# Designing a minibinder against a TubC docking domain protein

The starting design is an 81-residue minibinder with three helices, of which helices 2 and 3 face the target, a TubC N-terminal docking domain-containing protein from Dielma fastidiosa. All structures and binding changes described here are computed predictions, not experimental observations.

Target sequence: MTEKQFQNLLAAEAVVHREGGIWFKTNEGRFQCVSDGTLAELKASDIVRKICSKDKIIEMIDRVGFITVIQAPNEKVRKEFYQQAMDKYDELEWIRVIKTAYLHGQDQRLQPYEEAYAKQAANYFHGEAAYLLNLPFSSIEAYIGEKVTSDDW

Starting design: MSRKVRRKLRKYARQAKRKFEKFLRVKDKDKKFSIRHKFKKIVKKFKKYAKANGVDYKKNRDFRYMRRLARRIKKILAPLG

In silico complex, binder last:
């Protein structure tokens, strides 16, 4: 994030932290982590972008069932594809990482590095969803699961 | 049901139909999903208005029409991922 963009951030605005998930600006100017409540000062260099809109997060949750998993010929290439997905800082790619690890976990072939990536992606995607929907961070996985399995029009 | 209520419900159904027509024309996958999202928002407005005016939308002809369009959208999107 540029210094100008950083200086223009208002209280209650939330951001994507480069390494630390989702944080929002408090009235005092320090930032608070959505997932664990940690309070800290941030710099413009710590921030990738502002979070998406509430409308966008709802669209992305509705899209979860359609998003395909990572396909790779071997573990070396798969690890590269996971990293490339995380480097996008994109809601669709975070979902792809989460779904890939979930599928591999059900097949009892989940690798430790995959679990680490999925935890990171969930910290981002569930953090955005929790903040935008005003739901507890710990409740988001179940919320998404209900939405994906529901056919309520 | 009043004439005013019927007209507004029909208006929402026409808006949904226009979104569906745009959905068919657009080739880009991400844009198709965005249009689907907008289509679903119109359906929610229809339901809200119907409930506020004592109409069982599940039995309404315009709602059933929109539901058929929604099923077509799902069929088209499923193989795209």
């Amino acid at each position: 994030m540029t210094e100008k963009q950083f200086q223009n951030l208002l209280a209650a605005e939330a951001v994507v932290h480069r390494e630390g998930g989702i944080w929002f600006k408090t009235n005092e100017g320090r930032f608070q982590c959505v997932s664990d409540g940690t309070l800290a000062e941030l710099k413009a260099s710590d921030i990738v972008r502002k979070i998406c809109s509430k409308d966008k997060i709802i669209e992305m949750i509705d899209r979860v069932g359609f998003i395909t998993v990572i396909q790779a010929p071997n573990e070396k290439v798969r690890k590269e594809f996971y990293q490339q997905a995380m480097d996008k800082y994109d809601e669709l790619e975070w979902i792809r990482v989460i779904k890939t690890a979930y599928l591999h976990g059900q097949d009892q072939r989940l690798q430790p590095y995959e679990e680490a990536y999925a935890k990171q992606a969930a910290n981002y995607f569930h953090g955005e969803a929790a903040y935008l929907l005003n739901l507890p961070f710990s409740s988001i996985e179940a919320y998404i699961g209900e939405k994906v399995t529901s056919d309520d029009w | 049901m009043s004439r005013k209520v019927r007209r507004k419900l029909r208006k929402y159904a026409r808006q949904a139909k226009r979104k569906f027509e745009k959905f068919l024309r657009v080739k880009d996958k991400d844009k198709k999903f965005s249009i689907r999202h907008k289509f679903k928002k119109i359906v929610k407005k229809f339901k809200k208005y119907a409930k506020a005016n004592g109409v069982d939308y599940k039995k309404n002809r315009d709602f059933r029409y929109m539901r058929r369009l929604a099923r077509r959208i799902k069929k088209i999107l499923a193989p795209l991922g």

Helix 2 lies along an acidic helix of the target. The binder's His37 hydrogen-bonds to Asp55 and rests against Ile58 and Glu59, while its Asp30, Lys40 and Lys41 form salt bridges with the target's Arg63, Asp62 and Asp55, respectively. Binder Lys29 sits near the like charge of Arg63.

Two aromatic target residues provide nonpolar surface. Phe66 meets the binder's Phe33, Arg36, Lys74 and Leu77, and Trp153, at the end of the target chain, meets its Phe39, Lys40, Lys47 and Ala70.

## 1. R36M/K40R

Predicted binding is far stronger with these two changes in helix 2. Where Arg36 lay against the target's Phe66, Met36 contacts Asp62 and Trp153. Arg40 keeps the lysine's salt bridge to Asp62 and its contact with Trp153.

Elsewhere on the binder, His37 gains a hydrogen bond to Asp62, Ile73 reaches Trp153 and Lys74 pairs with Asp151, while Lys47 loses its packing against Trp153. Flexible, nonpolar methionine and arginine's flat charged group may both suit the tryptophan ring, but this variant cannot separate their effects. It becomes the running best.

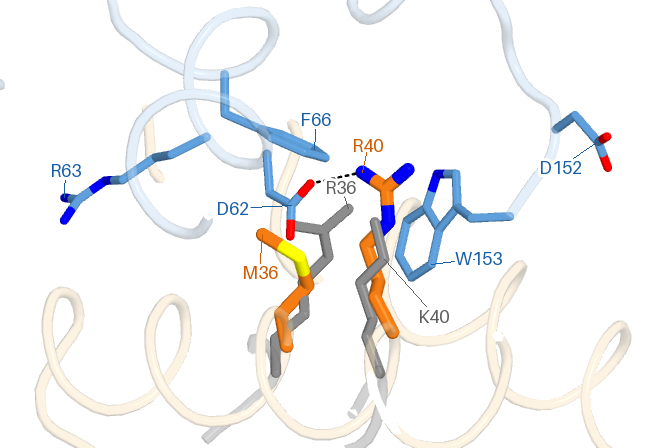
R36M/K40R near the target's Asp62, Phe66 and Trp153, with old side chains in gray, new ones in orange and target residues in blue. These views use one predicted model apiece and draw its polar contacts as dashes; the description keeps to bonds found in a majority of the models.

## 2. K11R

This variant ranks about the same as the running best. Position 11 is in helix 1, and neither lysine nor arginine there holds a contact with the target. The binder's Val43 now touches Trp153 and its Arg67 pairs with Asp151, but these distant additions bring no predicted benefit. Lys11 stays.

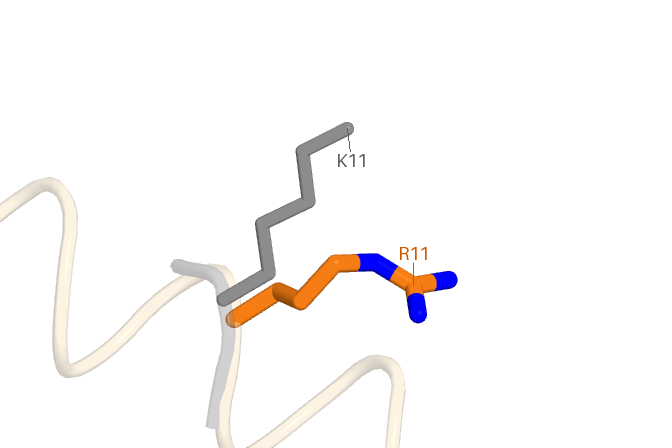
K11R, with no target residue near enough to draw.

## 3. R40K

Returning position 40 to lysine makes predicted binding far weaker. Like arginine, it forms a salt bridge with the target's Asp62 and lies against Trp153, and binder Lys47 even gains a hydrogen bond to the backbone of Asp152.

The contacts alone therefore do not explain the drop. Arginine's broad guanidinium group may engage the carboxylate and the ring together better than lysine's small amino group can. With Met36 present, Arg40 matters in its own right, and it is retained.

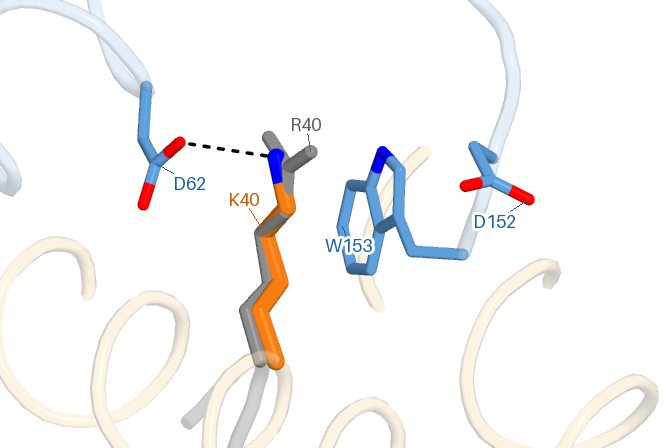
R40K beside the target's Asp62, Asp152 and Trp153.

## 4. L77M

The Met77 variant is predicted to bind far worse. Leu77, in helix 3, sits against the target's Phe66, whereas with methionine the binder has no reliable placement on the target. Both side chains are nonpolar, which suggests that leucine's compact, branched shape matters. Leu77 is kept.

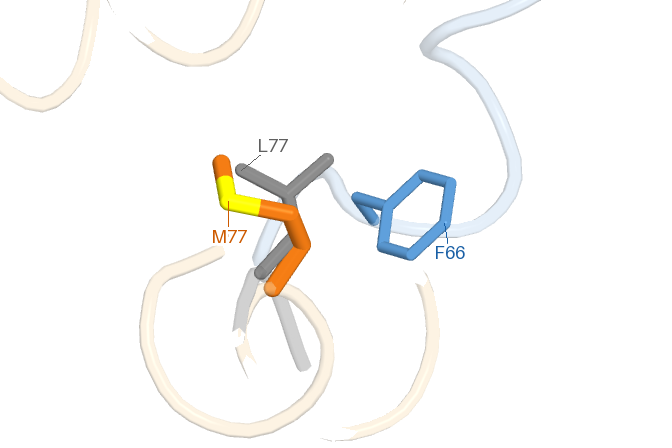
L77M next to the target's Phe66.

## 5. I73M/L77F

Together these helix 3 changes rank far worse. Ile73 and Leu77 contact the target's Trp153 and Phe66, respectively, and replacing them leaves the binding mode uncertain. The longer methionine or the bulkier phenylalanine may disturb the fit, though neither can be blamed individually. Both changes are dropped.

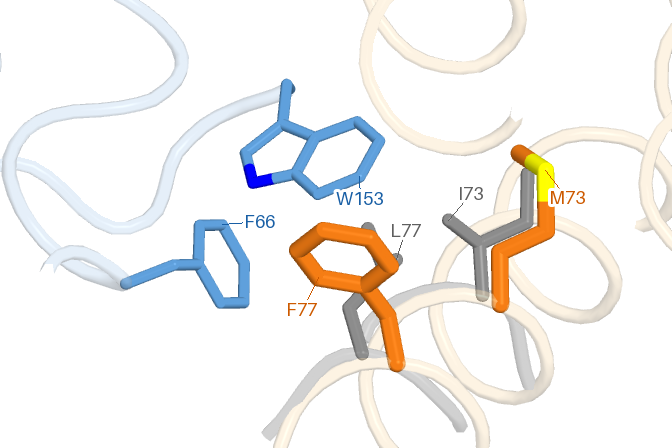
I73M/L77F laid onto the earlier design's pose, with the target's Phe66 and Trp153.

## 6. G81F

Predicted binding is much weaker with phenylalanine as the binder's last residue. Gly81 only grazes the target's Phe66, Ile67 and Thr68, and the variant cannot be placed with confidence. There may be too little room for a large ring where the chain end approaches the target. Gly81 remains.

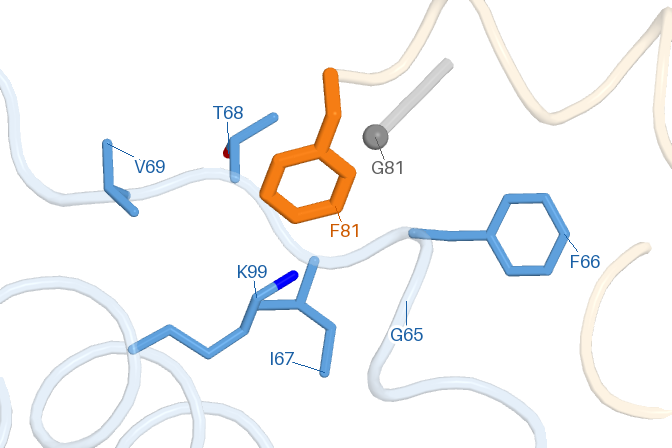
G81F laid onto the earlier design's pose, near target residues including Phe66, Ile67 and Thr68.

## 7. F23L

This variant is predicted to bind better. Neither phenylalanine nor leucine at this helix 1 position makes a lasting contact with the target, so interface contacts do not account for the gain. One possibility is that the smaller side chain lets the binder's own helices settle more favorably. Leu23 joins Met36 and Arg40 in the running best.

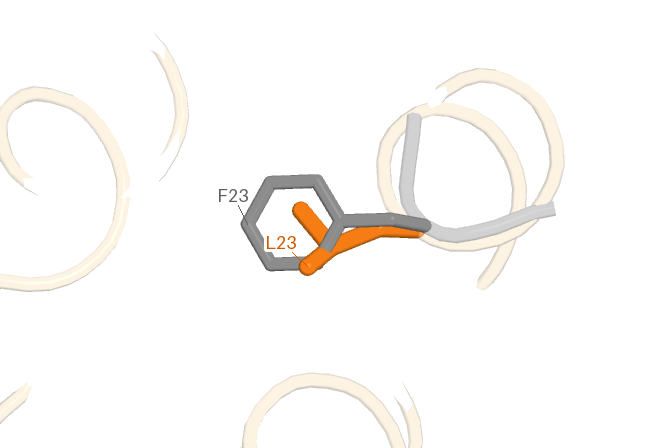
F23L, with no target residue within drawing range.

## 8. L77Y

With tyrosine at 77, the design ranks far worse. Leucine's contact with the target's Phe66 gives way to an uncertain complex. Tyrosine is larger and carries a polar hydroxyl, but since nonpolar methionine also fares badly here, shape is the likelier common explanation. The running best keeps Leu77.

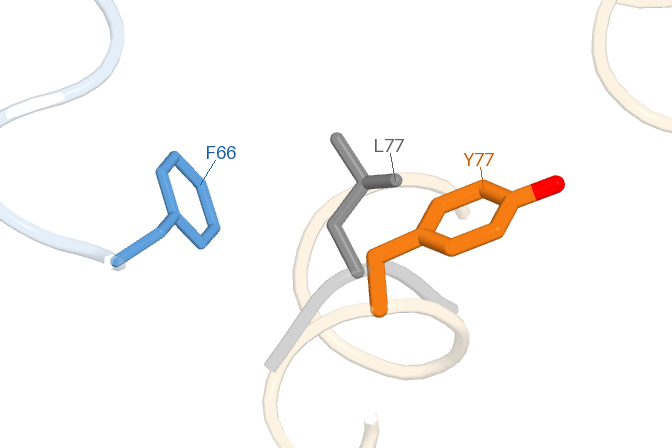
L77Y laid onto the earlier design's pose, beside the target's Phe66.

## 9. F33L

Predicted binding is far weaker after this helix 2 change. Phe33 lies against both Arg63 and Phe66 of the target, and with leucine no dependable binding mode emerges. An aromatic face can interact with both an arginine and another ring, which the smaller aliphatic side chain probably cannot match. Phe33 stays.

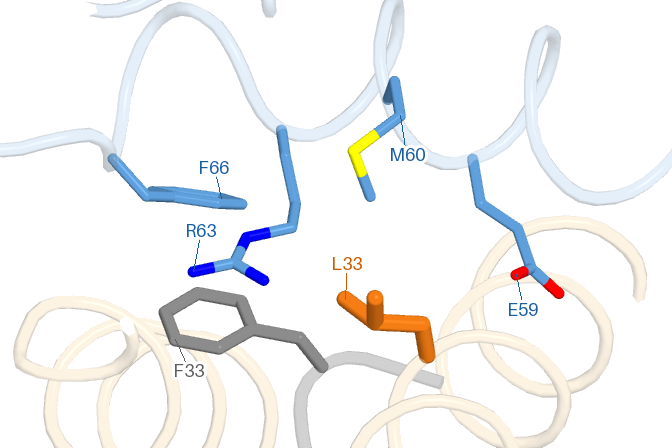
F33L among the target's Glu59, Met60, Arg63 and Phe66.

## 10. S34D/M36L

This pair of helix 2 changes ranks far worse. In the running best, Ser34 brushes the target's Glu59, and Met36 reaches Phe66 as well as Asp62 and Trp153. The variant's position on the target is unresolved.

Aspartate could be repelled by Glu59, and branched leucine may lack methionine's reach. Either or both could be responsible, and neither is carried forward.

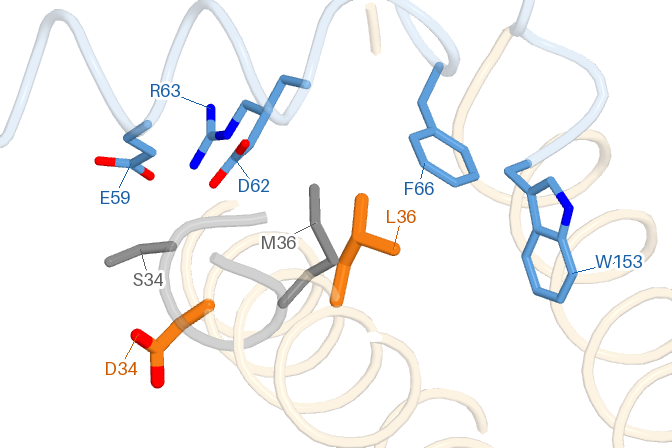
S34D/M36L near the target's Glu59, Asp62, Phe66 and Trp153.

## 11. N60D

Predicted binding is essentially unchanged. Position 60 lies in a binder loop and does not engage the target as either asparagine or aspartate. A negative charge seems to be tolerated here, but it offers no advantage, so Asn60 remains.

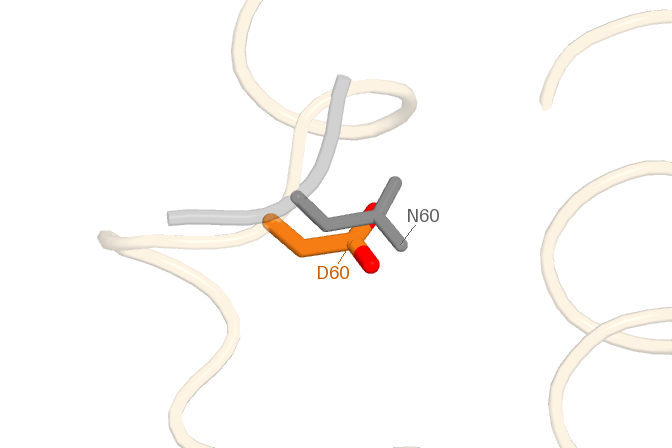
N60D, with no target residue close enough to show.

## 12. K17R

The ranking hardly moves with arginine at 17. As at position 11, the swap preserves the charge on helix 1, and neither side chain maintains contact with the target. The running best is unchanged.

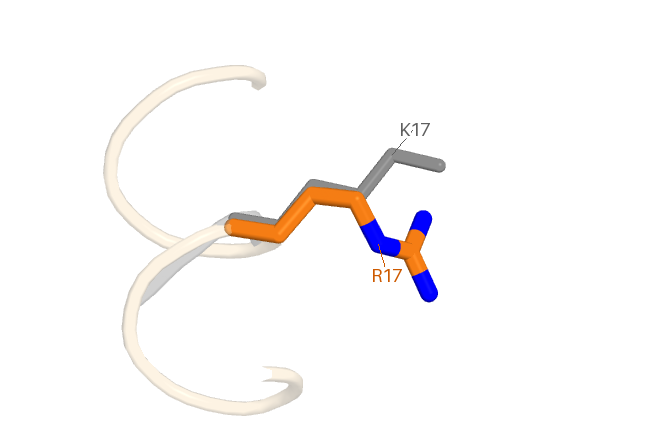
K17R, with no target residue nearby to draw.

## 13. R67Y

The Tyr67 variant is predicted to bind far worse. Arg67, in helix 3, only skims the target's Trp153, and tyrosine makes a similarly marginal contact with Asp151. Such light contacts do not explain so large a loss. It may come from removing a positive charge near the target's acidic tail, which includes Asp151 and Asp152. Arg67 is retained.

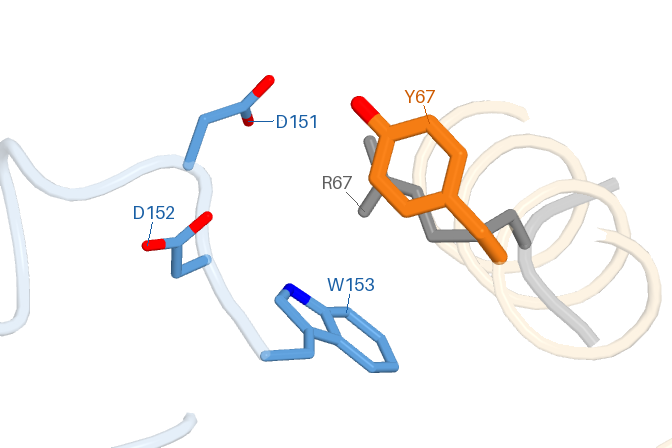
R67Y near the target's Asp151, Asp152 and Trp153.

## 14. K44R

Predicted binding is stronger with arginine at 44. Lys44, in helix 2, only just reaches the target's Asp62, whereas Arg44 forms a salt bridge with it. The longer side chain probably closes the gap, joining the binder's His37 and Arg40 around this aspartate. The variant becomes the running best.

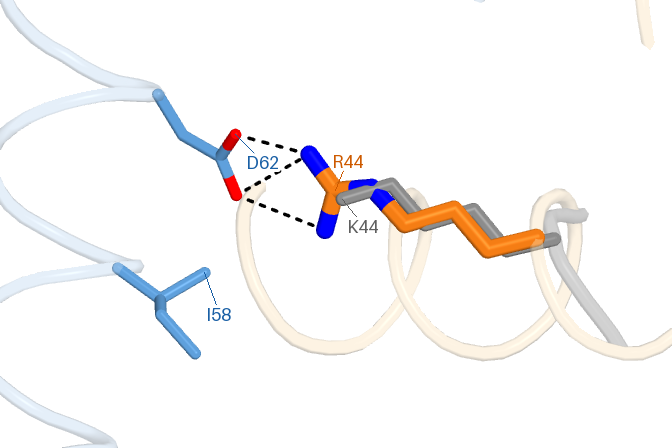
K44R beside the target's Ile58 and Asp62.

## 15. F33T

Threonine at 33 ranks far worse. In place of phenylalanine's contacts with the target's Arg63 and Phe66, the prediction gives no trustworthy arrangement of the two chains. Threonine is small, polar and a poor helix former, but leucine's similar result points to the missing ring as the shared cause. Phe33 is kept.

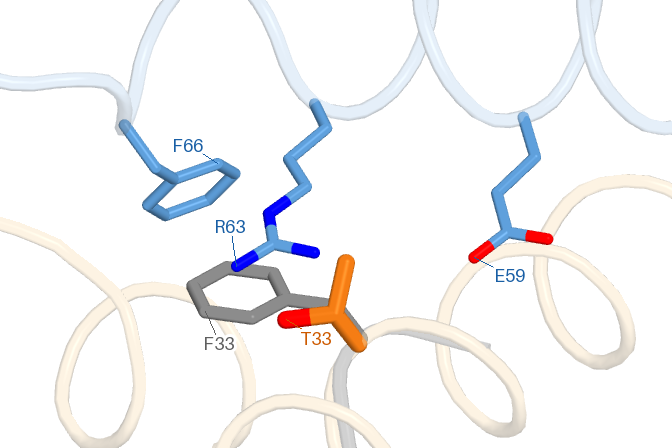
F33T laid onto the earlier design's pose, with the target's Glu59, Arg63 and Phe66.

## 16. A78S

This variant is predicted to bind worse. Alanine and serine at this helix 3 position both touch the target's Phe66 only lightly, so the contacts show no clear cause. A hydroxyl may be less welcome beside the nonpolar ring, and serine supports a helix less well than alanine. Ala78 stays.

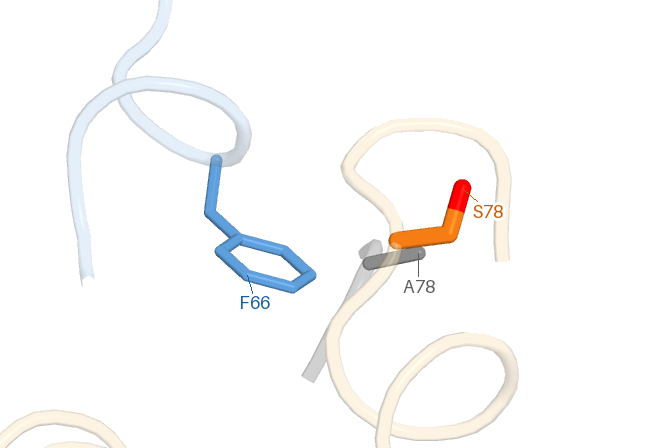
A78S near the target's Phe66.

## 17. R40F

Predicted binding is far weaker with phenylalanine at 40. The ring still touches the target's Asp62 and Trp153, but the salt bridge is gone. The binder's Met36, Phe39 and Ile73 all lose contact with Trp153, and new contacts from Arg67 to Trp153 and from Lys74 to Phe66 do not make up the difference.

Lysine offers a charge and phenylalanine a flat face, yet both rank far below arginine, which suggests that the position needs the two properties together. Arg40 remains.

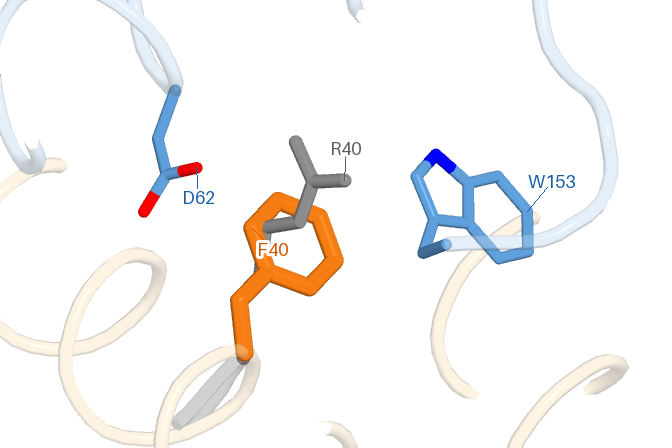
R40F with the target's Asp62 and Trp153.

## The final design

The best design overall is variant 14, which carries F23L/R36M/K40R/K44R. It ranks far better than the start, and its interface is predicted with confidence.

Final sequence: MSRKVRRKLRKYARQAKRKFEKLLRVKDKDKKFSIMHKFRKIVRKFKKYAKANGVDYKKNRDFRYMRRLARRIKKILAPLG

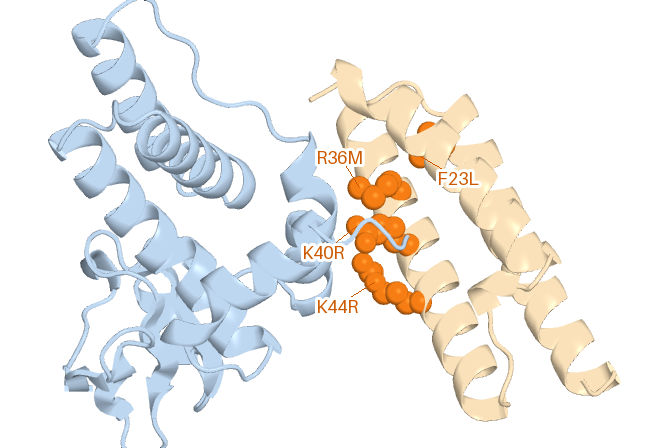
The whole final complex, with the target in pale blue, the binder in pale orange and the side chains that differ from the start as orange spheres.

## What this target wants from a binder

The predictions favor a positively charged helix 2 along the target's acidic helix. Arginines at binder positions 40 and 44 pair with Asp62, and each outranks lysine. His37 hydrogen-bonds to Asp55 and Asp62, Lys41 pairs with Asp55, Asp30 with Arg63, and Lys47 and Lys74 with Asp152 and Asp151, although these binder positions are never varied.

Around the target's Phe66, the favored side chains are an aromatic ring at 33, leucine at 77 and small residues at 78 and 81. Trp153 is surrounded by the binder's Met36, Phe39, Arg40, Ala70, Ile73 and Lys74. Met36 touches both rings, but its own contribution is not isolated. Away from the interface, leucine is preferred to phenylalanine at 23, while the swaps at 11, 17 and 60 make little difference.

The predictions argue against losing the ring at 33, replacing Arg40, lengthening or enlarging Leu77, and putting tyrosine at 67, serine at 78 or phenylalanine at 81. They also disfavor the combination S34D/M36L. Close to the target, even swaps as conservative as arginine to lysine or leucine to methionine can weaken predicted binding sharply.